# Side-chain mutations in a minibinder against a Shewanella DUF2750 protein

A tryptophan set among aspartates in a loop was the landmark of this site on the target, a DUF2750 domain-containing protein from Shewanella. The surrounding surface, also mostly loops, mixed acidic side chains with hydrophobic ones. A 63-residue minibinder met it with its first helix and its second and third strands.

Target sequence: MSKSPKDASKMTPEARYDYFIEQAKEHKTLWTLQDNDGCVMLTTEEEDCIPMWPSEEAAKLWAVDDWKDCTTLSIPLVEWLERWVPGMQDDDLFVAVFPVQEDLGVVIEPYEVEQRLAPKQRH

Starting binder sequence: MSYLEIWREIKRRLLDIENLESGTYYVRVRLRDGSILRKRVNMRVVRRRSGRRLIYIRLIRLN

Modelled complex:
């Protein structure tokens, strides 16, 4: 039985990344946050990121205080792989995987997340 | 100017602030047509054990 989003949010960044991959494959959906101006973006000063969560509940756990009026956005896995990954790569954006209030989680290139979600043989 | 370009310009300005702290900032951005866009910015700065900072930046339209 997989952990609840709340229990998973307490795991290490690497464990949250594994959980994120497992959940995205199972449910065929990724989640992010948006407002009227666009997607929430974060930075480590060197890496500009879009946060991604394994579920709406996980995103809502993060969307507190200054971000409580953001709305969740579900992204079908196929759309994420076909449109978001290339778009984020073109814009030099990273994925912050399952951030929590204490840390951004694993920050990684969209291409690397794609490889775990849908590994393909190179030609 | 796209949303990403505006976000990045605001980030650049805020990261130049000595002793940057979490809070609300009001930033003016000159657009390509010469006009000025005003944004309210909610920022949260989180310090890691490594000494690196995590910065959460949200742009809010002024009414």
């Amino acid at each position: 039985m997989s952990k609840s989003p709340k229990d998973a949010s307490k795991m290490t960044p690497e464990a949250r990344y594994d959980y994120f991959i497992e959940q995205a494959k199972e449910h065929k959906t990724l989640w992010t946050l948006q407002d009227n101006d666009g997607c929430v973006m974060l930075t480590t000063e060197e890496e500009d990121c879009i946060p991604m969560w394994p579920s709406e509940e996980a995103a809502k756990l993060w969307a507190v205080d200054d971000w409580k009026d953001c709305t969740t956005l579900s992204i079908p896995l196929v759309e994420w792989l076909e449109r978001w990954v290339p778009g984020m790569q073109d814009d030099d954006l990273f994925v912050a995987v399952f951030p929590v209030q204490e840390d951004l989680g694993v920050v990684i290139e969209p291409y690397e997340v794609e490889q775990r979600l849908a590994p393909k043989q190179r030609h | 100017m796209s949303y990403l370009e505006i976000w990045r310009e605001i980030k650049r300005r805020l990261l130049d602030i000595e002793n940057l702290e979490s809070g609300t900032y009001y930033v003016r951005v000159r657009l390509r047509d010469g006009s000025i866009l005003r944004k309210r910015v909610n920022m949260r700065v989180v310090r890691r054990r490594s000494g690196r900072r995590l910065i959460y930046i949200r742009l809010i339209r002024l009414n």

All structures and binding outcomes described here were computed, and none was measured. Each mutant was made from, and compared with, the best design up to that point, called the parent.

## R8Y

In the model, R8Y appeared to leave the binder worse at binding the target. In the parent, R8 reached from the first helix to form a salt bridge with target D48 and hydrogen bonds to the backbone of target D91 and D92. Tyrosine lacks arginine's charge and its spread of hydrogen-bond donors, which probably accounted for the loss. The mutant could not be placed reliably, so its own contacts were unknown.

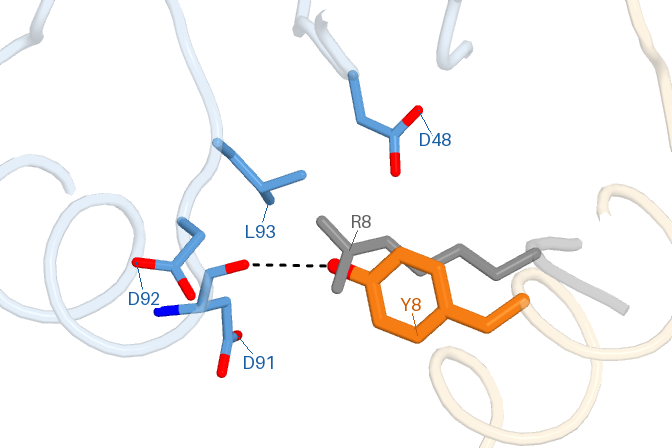
Binder mutation R8Y beside target D48, D91, D92 and L93, with the old side chain in gray, the new one in orange and target residues in blue. The close-ups each come from a single predicted structure, whose polar contacts are dashed; the text goes by what most predictions agree on, which may be fewer bonds.

## R61E

The binder bearing R61E was predicted to engage the target about as tightly as the parent did. R61, on the third strand, only grazed target D37, and glutamate put a like charge near that aspartate. Binder L54 also lost its contact with target D103. Neither change seemed to matter much, and the parent was retained.

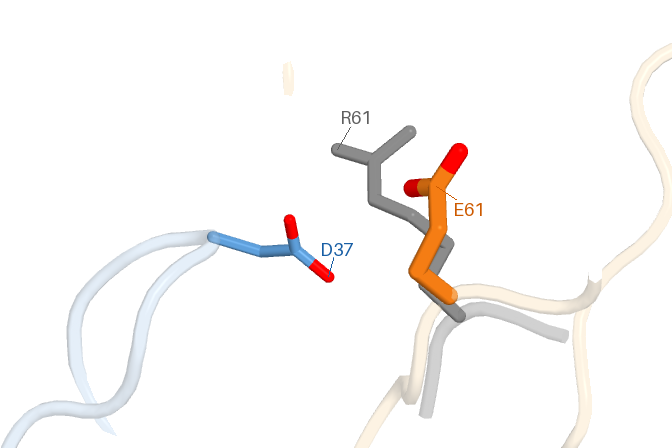
Binder mutation R61E beside target D37.

## R61N

As a variant of the parent, R61N was computed to be about equally effective as a binder. Asparagine brushed target D37 as lightly as arginine had. With positive, negative and neutral side chains faring alike, position 61 probably contributed little. The parent stayed unchanged.

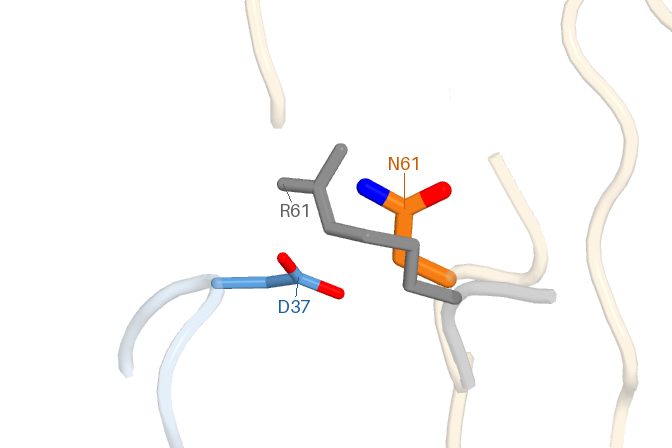
Binder mutation R61N with target D37.

## R8N

The R8N substitution reduced predicted affinity for the target. Asparagine can donate hydrogen bonds, but it is uncharged and was probably too short to span target D48 and the backbone of target D91 and D92 as arginine had. No dependable bound structure emerged to confirm this.

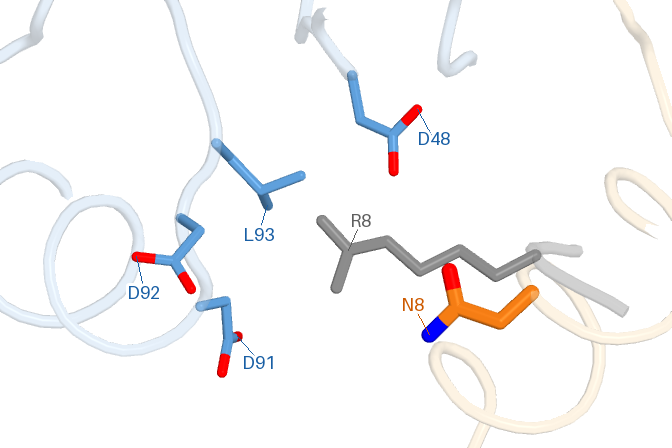
Binder mutation R8N with target D48, D91, D92 and L93.

## R8G

With R8G in the binder, modelled binding worsened. Glycine removed the side chain that had bonded to target D48, D91 and D92, and the mutant's placement was uncertain. Glycine can also loosen a helix, but the loss common to tyrosine, asparagine and glycine pointed more simply to a need for arginine's charge and reach.

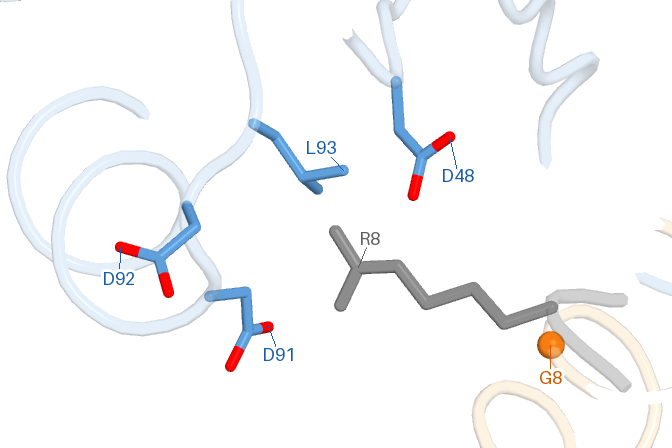
Binder mutation R8G near target D48, D91, D92 and L93.

## L4Q

In the model, L4Q appeared to make the binder poorer at binding the target. L4, on the first helix, had rested against target M41, D91 and L93. The mutant's binding geometry was unresolved, but a polar amide would plausibly be a poor partner for the methionine and leucine in that patch.

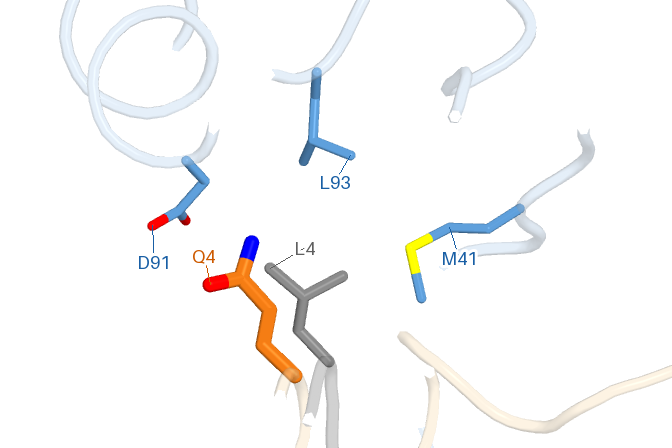
Binder mutation L4Q, laid onto the parent's pose, with target M41, D91 and L93.

## L4I

The binder bearing L4I was expected to hold the target about as tightly as the parent did. Isoleucine kept the contact with target D91 but not those with M41 and L93. Elsewhere, binder R61 gained a backbone hydrogen bond to target D37, and binder L54 lost touch with target D103. Set beside L4Q, this suggested that hydrophobic character mattered more here than exact fit. The mutation was not carried forward.

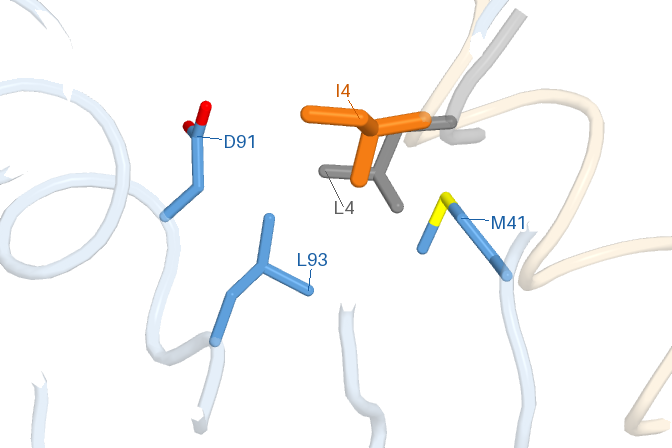
Binder mutation L4I with target M41, D91 and L93.

## K39Y

As a variant of the parent, K39Y was predicted to be a far stronger binder. K39, on the second strand, had formed a salt bridge with target D37, whereas tyrosine made no persistent contact with the target. The contact between binder L54 and target D103 also disappeared.

These changes did not explain the gain. Tyrosine suits β-strands and may have steadied the binder's own fold, although that was conjecture. The K39Y mutant became the parent.

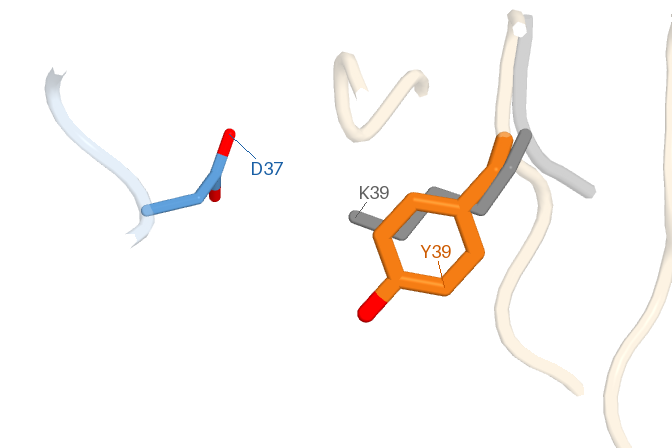
Binder mutation K39Y beside target D37.

## D16E

The D16E substitution was essentially neutral with respect to predicted affinity. Neither acid made lasting contact with the target from this position on the first helix, so an extra methylene group presumably had little to affect. The parent kept D16.

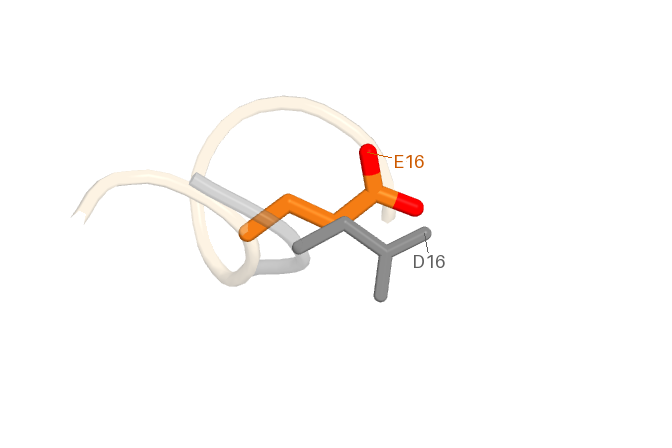
Binder mutation D16E, with no target residue near enough to be drawn.

## L54A

With L54A in the binder, computed binding improved. Leucine on the third strand had lain against target L104, and the much smaller alanine preserved that contact. Binder R49 also gained a salt bridge with target E14, so trimming the side chain may have let the binder settle differently. L54A joined K39Y in the parent.

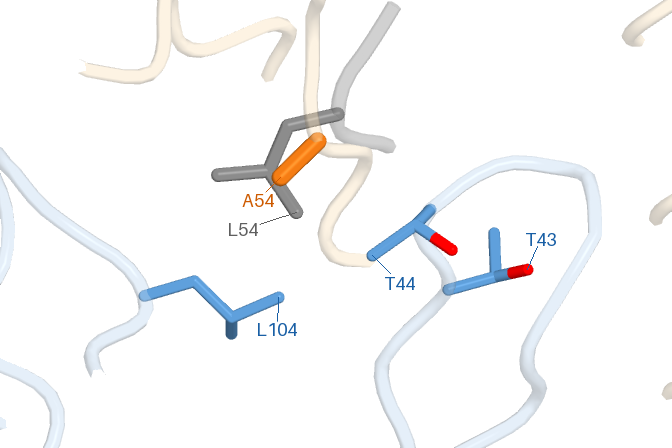
Binder mutation L54A with target T43, T44 and L104.

## W7D

In the model, W7D appeared to leave the binder far worse at binding the target. W7, on the first helix, had spread its indole ring across target M41, L42, T43 and D48. Aspartate offered little nonpolar surface and would have brought negative charge toward target D48. Both effects probably hurt, though no trustworthy arrangement of the complex was obtained.

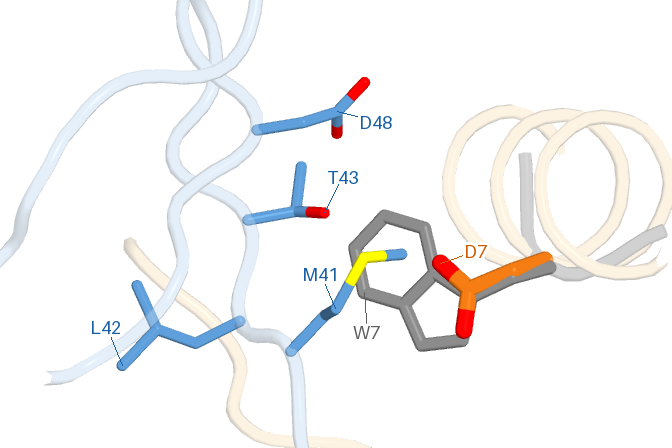
Binder mutation W7D with target M41, L42, T43 and D48.

## M43V

The binder bearing M43V was predicted to engage the target more tightly than the parent did. Methionine on the second strand had no consistent target partner, and valine only skimmed target W67, the landmark tryptophan. Binder I55 meanwhile lost its packing against target E45.

The contacts offered little explanation, but β-branched valine may have favored the strand conformation. M43V was carried forward with K39Y and L54A.

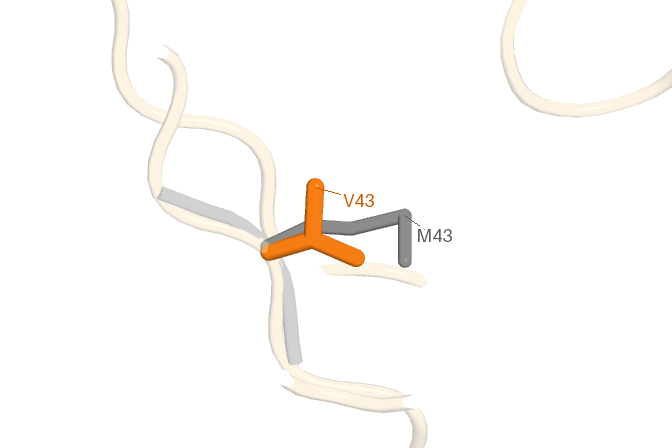
Binder mutation M43V, with no target residue close enough to be shown.

## L15K

As a variant of the parent, L15K was modelled as a weaker binder. Leucine on the first helix had leaned on target E45. Lysine instead lay against target T43, hydrogen bonding to it and to the backbone of target T44, while binder R53 lost its packing against E45. The new bonds apparently did not repay the lost packing, even with a positive charge added near an acidic surface. The parent kept L15.

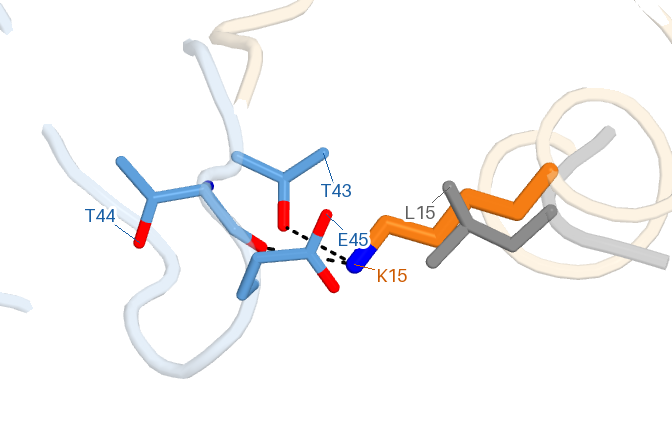
Binder mutation L15K with target T43, T44 and E45.

## L59N

The L59N substitution left computed affinity about the same. At this third-strand position, leucine and asparagine alike made only glancing contact with target D35 and D37. Binder Y56 gained hydrogen bonds to the backbone of target V100 and Q101, along with packing against Q101, but these brought no evident benefit. The mutation was not kept.

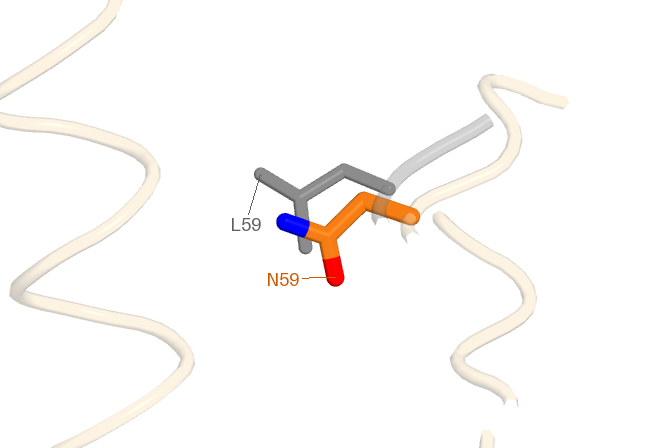
Binder mutation L59N, with no target residue within drawing range.

## W7I

With W7I in the binder, predicted binding worsened greatly. In this parent, tryptophan covered target M41, L42 and D48, whereas isoleucine reached only M41. Packing was also lost between binder Y3 and target M41, and between binder R53 and target E45.

Binder K11 gained hydrogen bonds to target T43 and the T44 backbone, and binder R48 formed a salt bridge with target E47, but these did not compensate. Since both aspartate and isoleucine fared so poorly, position 7 seemed to need a broad ring, beyond mere hydrophobicity.

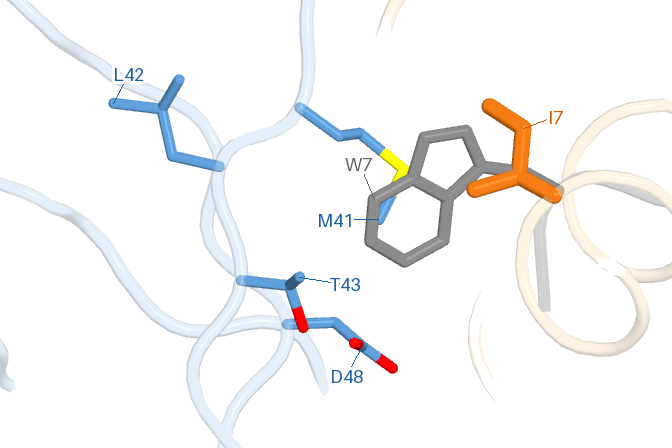
Binder mutation W7I near target M41, L42, T43 and D48.

## R44Y

In the model, R44Y appeared to make the binder much poorer at binding the target. R44, on the second strand, had lain against target W67 while forming a salt bridge with target E102. Tyrosine still touched W67 and added packing and a hydrogen bond with target D66, but gave up the salt bridge.

Binder N42 also gained a hydrogen bond to target D66, and binder R58 gained packing on D66 while losing it on target C70. The charge pair with E102 was probably worth more than these new contacts, and R44 was retained.

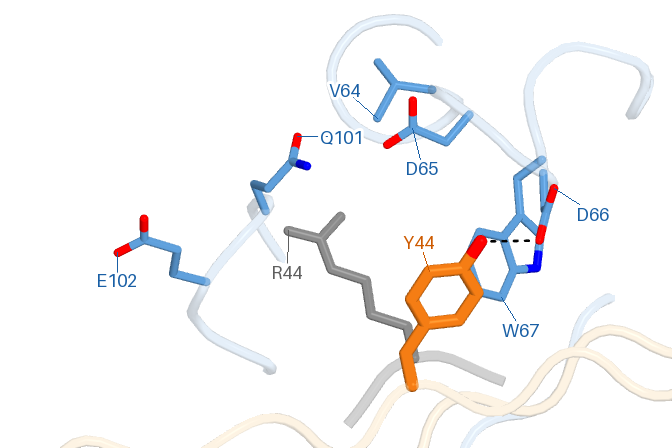
Binder mutation R44Y with target V64, D65, D66, W67, Q101 and E102.

## R58T

The binder bearing R58T was expected to engage the target less tightly than the parent did. From the third strand, R58 had formed salt bridges with target D35 and D69, hydrogen bonded to the target D66 backbone, and nestled against target D35, W67 and C70. Threonine touched target V40 and W67 and hydrogen bonded to the latter.

Elsewhere, binder Y3 and the backbone of binder L59 gained hydrogen bonds to target D35, and binder R44 gained one to the target V64 backbone, while binder Y56 lost contact with target W67. These hydrogen bonds apparently could not replace the salt bridges and packing, and the parent stood.

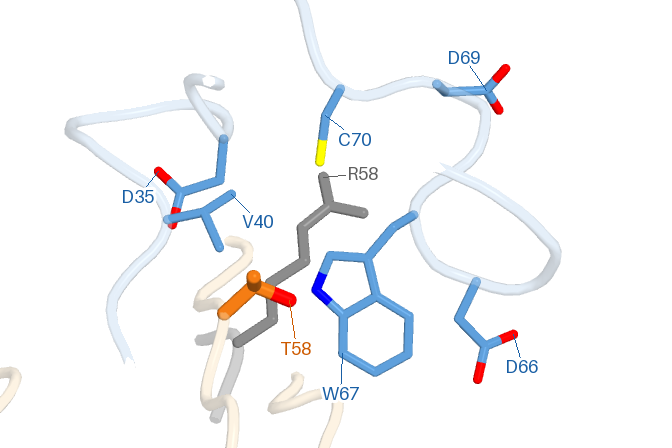
Binder mutation R58T with target D35, V40, D66, W67, D69 and C70.

## K39Y, M43V and L54A together

The best design carried K39Y, M43V and L54A. It was predicted to bind far better than the starting binder, and its interface was modelled with confidence.

Final binder sequence: MSYLEIWREIKRRLLDIENLESGTYYVRVRLRDGSILRYRVNVRVVRRRSGRRAIYIRLIRLN

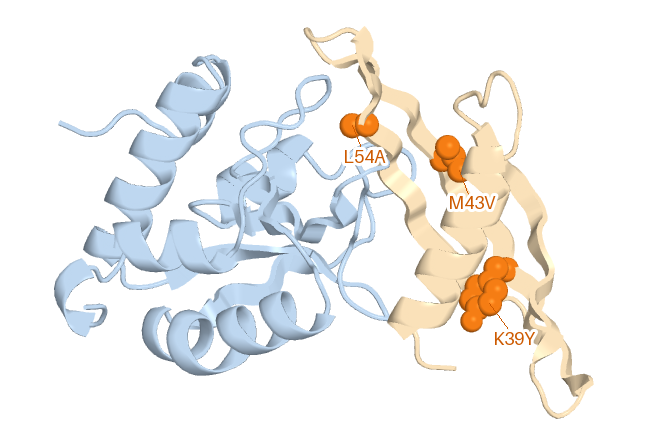
The whole final complex, with the target in pale blue, the binder in pale orange and the side chains changed by K39Y, M43V and L54A as orange spheres.

## What the predictions favored

On the binder's helix, the predictions favored tryptophan at position 7 over target M41 and L42, leucine or isoleucine at position 4, and leucine at position 15. They also favored arginines at positions 8, 44 and 58, paired respectively with target D48, with E102, and with D35 and D69. The latter two arginines also lay against target W67. Binder Y3, K11, R53 and Y56, and the backbone bond from binder I55 to target T43, added to the interface but were not tested by mutation.

On the strands, the preferred residues were tyrosine at 39, valine at 43 and a small alanine at 54, for reasons that direct contacts left largely unexplained. Binder positions 16, 59 and 61 tolerated the replacements tried. The changes to avoid, by these predictions, were shrinking W7, putting polar side chains at positions 4 or 15, and trading the salt-bridging arginines at 8, 44 or 58 for neutral residues, even where new hydrogen bonds formed in return.